# Redesigning a minibinder against a DUF1579 domain-containing protein

The target was a DUF1579 domain-containing protein from Actinomycetota, possibly a single domain of the full protein. Its site combined a strand surface, partly hydrophobic, with loops bearing aromatic and charged side chains. The starting minibinder had 71 residues and three helices.

Target sequence: MTTNPALQPLEFLVGDWEMDLFNAEFLPDPETRVRGSATFAWVEQGAALVMRQGDNATWIIGRDDSADDFHVLYSDDRGVSRVYRMTFDGHRWTLQRNTAEFSQRFEATIGTEGTTIEGRWEKSFDAGENWQHDFNINYTKTTP

Starting binder: MRSVYEERREEFLEVLERMREEARKRGVEAFELYDEYVEELVEELGVSRDEAKRAIKEYMFELLKKLFGGE

The predicted pose of the binder on its target:
Amino acid sequence: MTTNPALQPLEFLVGDWEMDLFNAEFLPDPETRVRGSATFAWVEQGAALVMRQGDNATWIIGRDDSADDFHVLYSDDRGVSRVYRMTFDGHRWTLQRNTAEFSQRFEATIGTEGTTIEGRWEKSFDAGENWQHDFNINYTKTTP
Amino acid sequence: MRSVYEERREEFLEVLERMREEARKRGVEAFELYDEYVEELVEELGVSRDEAKRAIKEYMFELLKKLFGGE
Repeated sequence: MTTNPALQPLEFLVGDWEMDLFNAEFLPDPETRVRGSATFAWVEQGAALVMRQGDNATWIIGRDDSADDFHVLYSDDRGVSRVYRMTFDGHRWTLQRNTAEFSQRFEATIGTEGTTIEGRWEKSFDAGENWQHDFNINYTKTTP
Repeated sequence: MRSVYEERREEFLEVLERMREEARKRGVEAFELYDEYVEELVEELGVSRDEAKRAIKEYMFELLKKLFGGE
């Protein structure tokens, strides 16, 4: 039981995952995969969930007591720091960040065993009025 | 067969590292400066537009591999 019960549905994320990024415009062809790794772990016995992506990026996932959805603080060694709103309903996993000049959104489907995630990022340059494809990213769990 | 990016790597990196730093200062992703830096590469290095485009994509691929924990 997580100390924040709202995070309990995220238990399936805990552990190690391989990530495959593909279909980005700058990749040489559709068959090219960029492989990465991620580890999700609880902090404060389930008050928040932290993801480490390789050695270079971190997500801190939590839910404000007064909110209906999650927030994610993303940071990486490029000096990027971004806040996303996140939702999860057992089957769909979404993140979104809206700014005037550069907005991002992510949608993914969780496999029935909870060991695969198939996702896609989109981007917008007009505050979310029009969205275009950015890249696909799939997660495959490497620990039971 | 090596790309012109691989053959003239140091020259390309001098320009493309500026692209990355500019993107960081402006709060955008580096690939959003693609059109601007295609022109910068053509002007500074005398390469064709197609060579410049390929070089930026090769550079971005290298950066992504590093960010994901690859080479």

All structures and binding effects here were computed, not measured. Each candidate was built from the best design so far, the incumbent, and compared with it.

## 1. E29->T

Binder E29, in the loop before helix 2, formed salt bridges with target R78 and R82 and lay against F102. What E29->T produced was weaker predicted binding. The candidate could not be placed reliably on the target, so its contacts were unknown. Threonine is short and neutral, and losing the carboxylate near those arginines may have mattered.

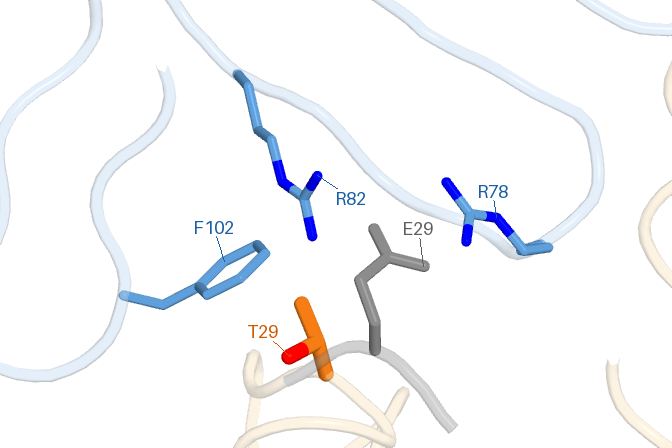
E29->T beside target R78, R82 and F102, with the old side chain gray, the new one orange and target residues blue. These views use one predicted model apiece and draw its polar contacts as dashes; a bond that most other predictions lack is treated as absent in the text.

## 2. M60->R/G69->H

Binder M60, in helix 3, rested on target F26, while G69, in the tail, grazed target N56. With this pair, binding was expected to decrease relative to the incumbent. No dependable bound structure emerged. A charge beside the phenyl ring or added bulk in the tail could each have been responsible.

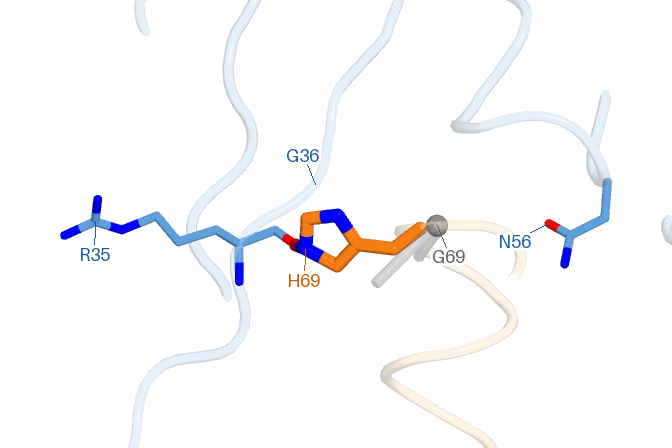
G69->H with target R35, G36 and N56.

## 3. F61->Y

Binder F61, in helix 3, sat against target L27, P28, T32 and V34. F61->Y left the binder's predicted hold about as it was, and the incumbent stayed.

Tyrosine kept the same partners. Binder R54 gained contact with target P28, including a hydrogen bond to its backbone, and binder F31 traded target F26 for F102. Binder E29, however, lost target R78 and F102. The gains and losses may have cancelled.

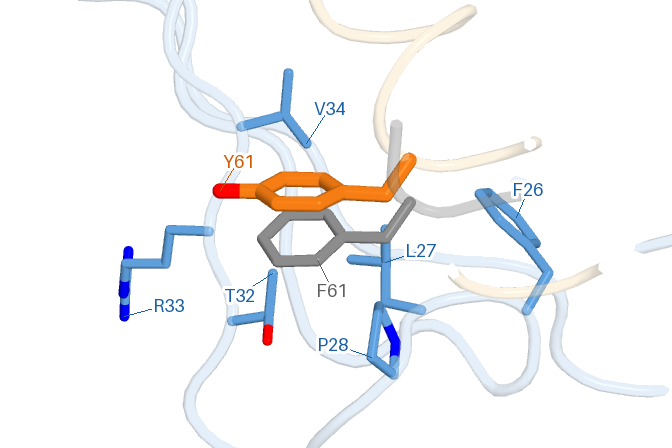
F61->Y among target F26, L27, P28, T32, R33 and V34.

## 4. F61->I/G69->L

This candidate replaced the binder ring that covered target L27, P28, T32 and V34, along with the tail glycine near target N56. Following F61->I/G69->L, the complex was predicted to be less stable, and its geometry was uncertain. Isoleucine is hydrophobic but lacks a flat face and suits helices less well, though the leucine in the tail might equally have interfered.

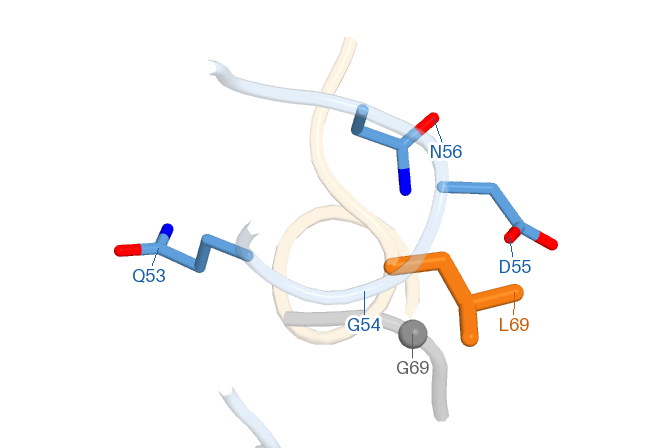
G69->L overlaid on the incumbent's pose, near target Q53, G54, D55 and N56.

## 5. M60->A/F61->E

These neighbors in binder helix 3 together covered target F26, L27, P28, T32 and V34. Introducing M60->A/F61->E lowered predicted binding. The model settled on no trustworthy arrangement. Shortening one side chain and charging the other probably removed nonpolar cover from this patch, but their effects could not be separated.

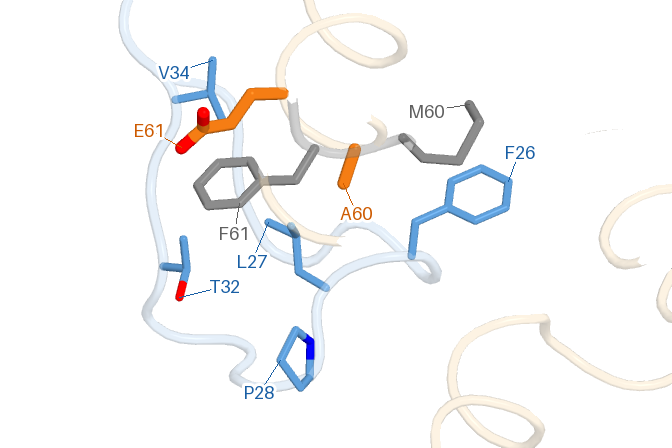
M60->A/F61->E facing target F26, L27, P28, T32 and V34.

## 6. F31->Y/F68->L

Binder F31, in helix 2, touched target E25 and F26. Binder F68, at the end of helix 3, lay on target M19, L21, V34, G36, Q53 and I137. After both substitutions, the modelled interface was plausibly more stable, and this candidate became the incumbent.

Y31 kept both partners. L68 covered a smaller patch of target L21, V34, R35 and G36, and binder K66 gained a salt bridge with target D77. Leucine may have let the helix end settle more comfortably on the strands, although neither substitution was tested alone.

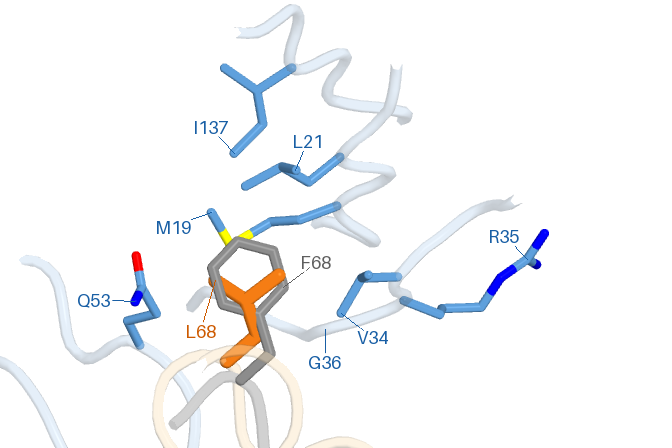
F68->L against target M19, L21, V34, R35, G36, Q53 and I137.

## 7. E29->S/F61->L

In the new incumbent, binder E29 still paired with target R78 and R82 and touched F102, while binder F61 contacted target L27, T32 and V34. The predicted result of E29->S/F61->L was much weaker binding, with no reliable placement. The pair removed both an acid and an aromatic ring, perhaps loosening two parts of the interface at once.

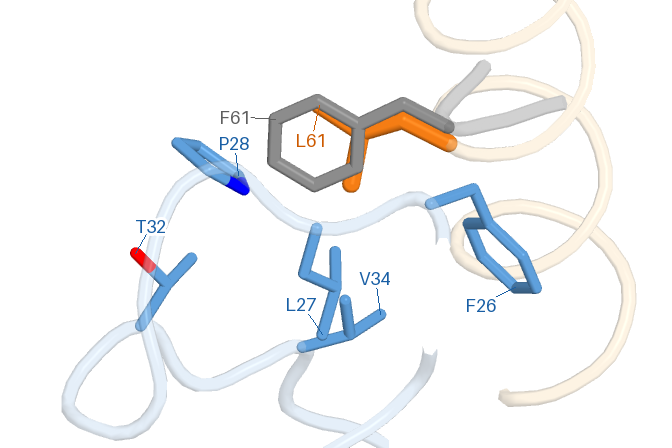
F61->L near target F26, L27, P28, T32 and V34.

## 8. R24->K/E29->L

Binder R24, in helix 1, leaned on target G79, and binder E29 met target R78, R82 and F102. For this variant, binding was expected to fall far below that of the incumbent. Its bound structure was unresolved. Lysine preserved the charge at position 24, so the lost carboxylate was the likelier cause, though that was not isolated.

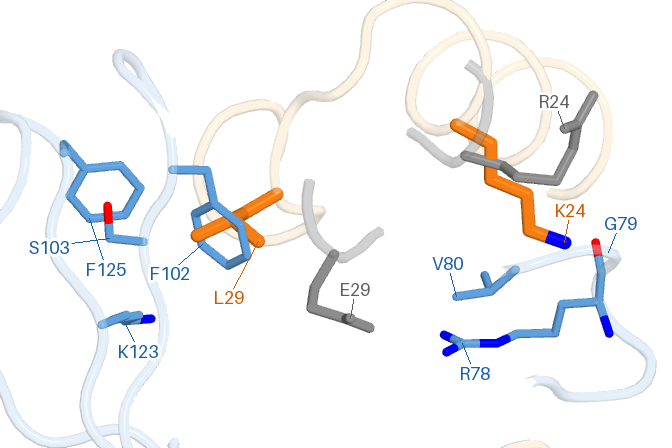
R24->K/E29->L overlaid on the incumbent's pose, with target R78, G79, V80, F102, S103, K123 and F125.

## 9. E29->I/K57->Y

Binder E29, the partner of target R78, R82 and F102, was changed together with K57, which lay on target F26 from helix 3. E29->I/K57->Y left the modelled hold much looser, and no contacts could be assigned. Isoleucine cannot form salt bridges, and a rigid tyrosine may not have fitted where the flexible lysine had. Either could explain the drop.

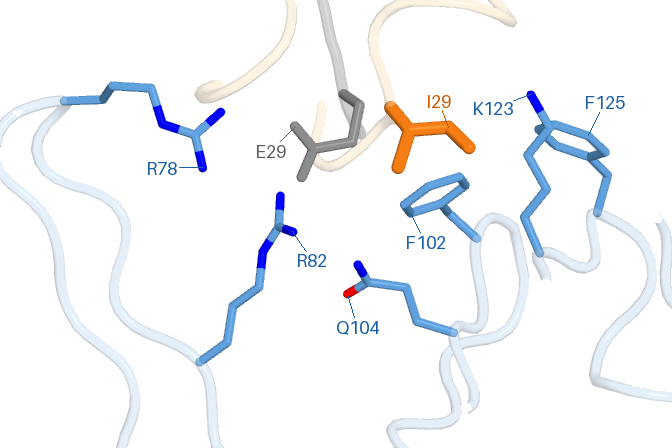
E29->I overlaid on the incumbent's pose, with target R78, R82, F102, Q104, K123 and F125.

## 10. L64->D/K65->Y

Binder L64, in helix 3, nestled among target L21, F26 and V34, whereas K65 only brushed V34. Following L64->D/K65->Y, the complex was computed to be far less stable and had no well-defined orientation. Burying a carboxylate among nonpolar side chains is costly, which made aspartate the main suspect without clearing tyrosine.

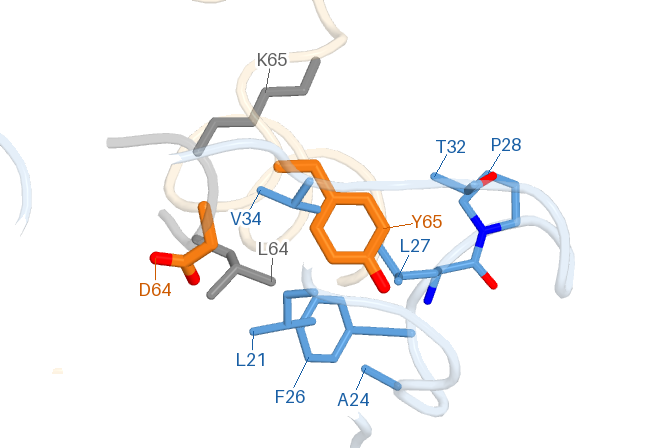
L64->D/K65->Y overlaid on the incumbent's pose, with target L21, A24, F26, L27, P28, T32 and V34.

## 11. Y31->E/G70->N

Binder Y31 lay against target E25 and F26, and G70, in the tail, made marginal contact with target R35. Introducing Y31->E/G70->N reduced predicted binding.

E31 kept F26 and formed a salt bridge with target K123, but also approached the acidic target D134. N70 rested on R35. Binder E32 lost its K123 salt bridge and its F102 contact and came near target E101, while binder L64 lost target F26. The new acid seemed to take over a neighbor's partner while adding repulsion, although the tail substitution may also have contributed.

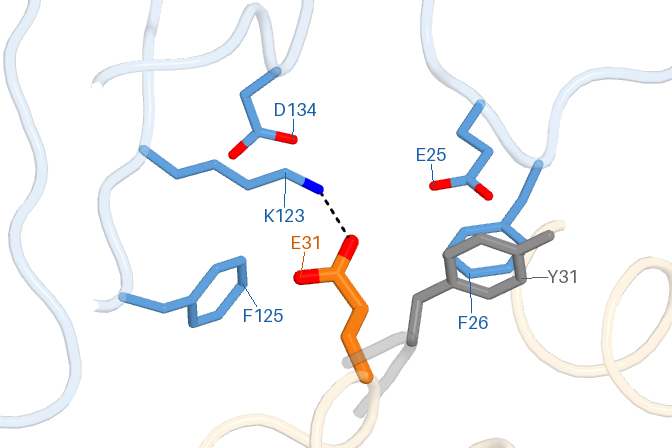
Y31->E with target E25, F26, K123, F125 and D134.

## 12. F61->Y

The substitution from candidate 3 returned, now in a binder carrying Y31 and L68, where F61 touched target L27, T32 and V34. The modelled interface after F61->Y was plausibly far more stable, and the candidate became the incumbent.

Y61 kept those contacts and added target P28. Binder R54 formed a hydrogen bond to the P28 backbone and a salt bridge with target D29, and binder K57 bonded to the backbone of target E25. Tyrosine apparently helped seat helix 3 along this loop. Unlike in candidate 3, no contacts were lost elsewhere, suggesting that the benefit depended on the surrounding sequence.

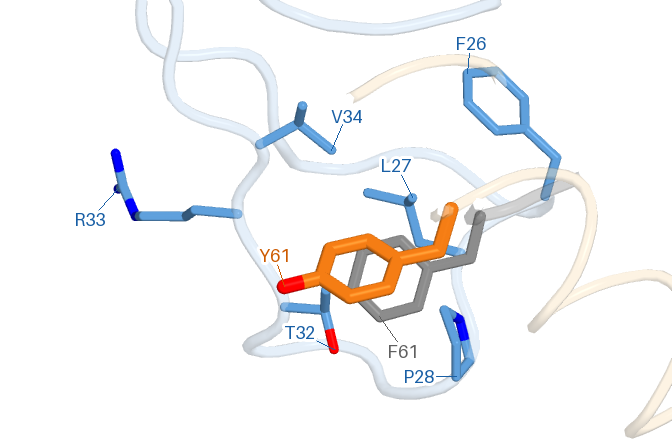
F61->Y beside target F26, L27, P28, T32, R33 and V34.

## 13. K57->L

Binder K57 now stretched along target F26, L27 and P28 and donated a hydrogen bond to the E25 backbone. What K57->L gave was much weaker predicted binding.

Leucine retained only F26. Binder R54 lost its bonds to target P28 and D29, and binder K66 lost contact with target N56. Lysine probably served twice, with its carbon chain covering the loop and its amine holding the backbone. Leucine offered neither the reach nor the donor.

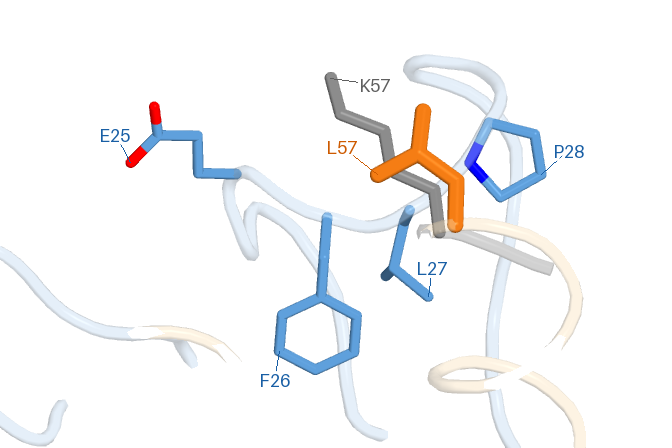
K57->L alongside target E25, F26, L27 and P28.

## 14. M1->P/R20->D

Binder M1, at the N terminus, had no persistent target contact, while R20, in helix 1, lay against target R78. With M1->P/R20->D, binding was expected to increase, and this candidate replaced the incumbent.

Neither new residue touched the target steadily. Nearby, binder R24 gained target V80, the backbone of binder G27 bonded to target R97, and binder E29 bonded to target Q104. Removing a positive charge from an arginine-rich surface may have let this region settle, but a contribution from proline could not be excluded.

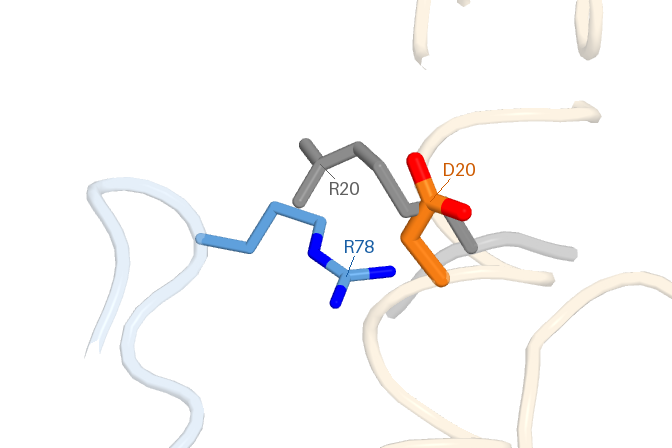
R20->D near target R78.

## 15. Y34->L/M60->A

Binder Y34, in helix 2, made no lasting target contact, and binder M60 rested on target F26. Y34->L/M60->A loosened the predicted hold.

L34 also stayed off the target, and A60 scarcely reached F26. Binder R26 and L68 gained target E101 and Q53, respectively, but binder R24 lost target G79, E29 lost Q104 and Y31 lost E25. Thinner cover on F26 or altered packing within the binder might have shifted the interface.

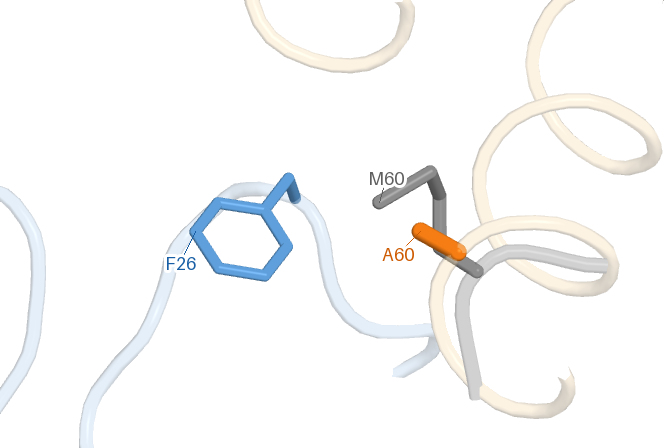
M60->A opposite target F26.

## 16. M19->L

Binder M19, in helix 1, had no steady contact with the target. Following M19->L, the complex was predicted to be much less stable.

Leucine made no steady contact either, yet binder R24, E29 and Y31 again lost target G79, Q104 and E25, respectively. Direct contacts did not explain so large an effect. The branched side chain may have disturbed how the binder's helices fitted together.

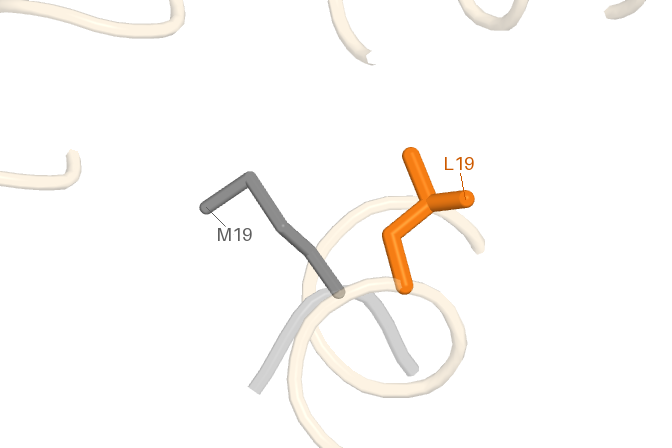
Binder M19->L, with no target residue close enough to be drawn.

## 17. K53->E/M60->A

Binder K53, in helix 3, did not consistently touch the target, whereas M60 covered target F26. Introducing K53->E/M60->A sharply lowered predicted binding.

E53 remained off the target, and A60 still met F26. The losses were more distant: binder R24 from target V80, G27 from R97 and E29 from Q104, the contacts gained in candidate 14. Why the pair disrupted them was unclear.

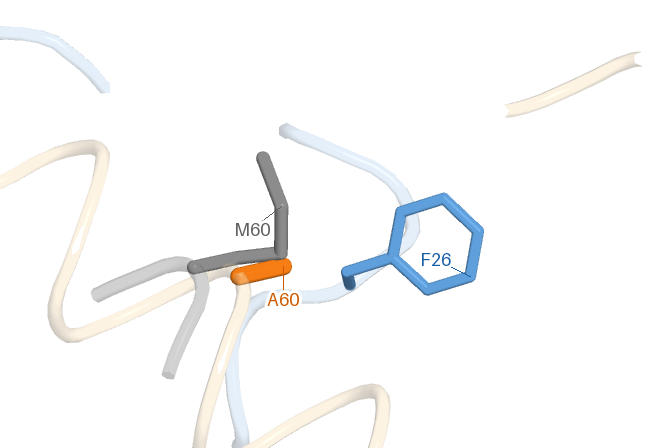
M60->A next to target F26.

## The best design

Candidate 14 was the best overall and was predicted to bind far better than the start, with a confidently modelled interface. It carried M1->P/R20->D/F31->Y/F61->Y/F68->L.

Final binder: PRSVYEERREEFLEVLERMDEEARKRGVEAYELYDEYVEELVEELGVSRDEAKRAIKEYMYELLKKLLGGE

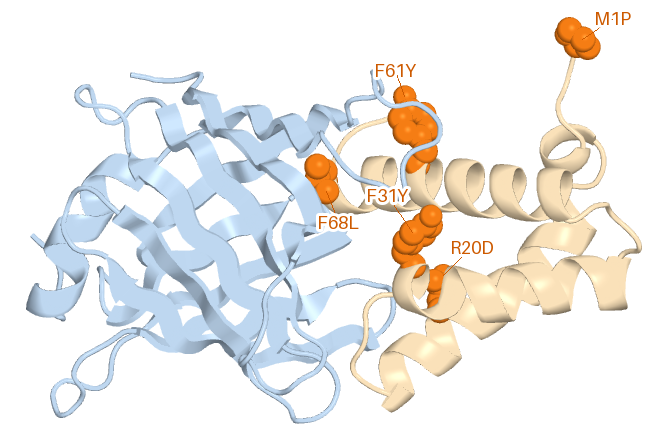
The whole final complex, with the target pale blue, the binder pale orange and the side chains that differ from the start as orange spheres.

## What this target wants from a binder

The predictions favored a helix with nonpolar side chains against target L21, F26 and V34, supplied by binder M60, L64 and L68. Along the target loop from E25 to D29, they favored an aromatic residue at binder position 61, with tyrosine preferred once Y31 and L68 were present. Long hydrogen-bond donors, binder K57 and R54, held that loop's backbone.

Across the site, the predictions favored keeping binder E29, which finally met target F102 and Q104 in place of its original arginine partners. Binder Y31 covered target E25 and F26, while binder E32 and K66 paired with target K123 and D77.

Candidates were predicted to fare worse with acids at binder positions 31, 61 or 64, with replacements for E29, K57 or M60, or with bulk at G69. Most of that evidence came from paired substitutions, as did the case against arginine at position 20. The predictions also favored retaining binder M19, a reminder that a residue can matter without touching the target.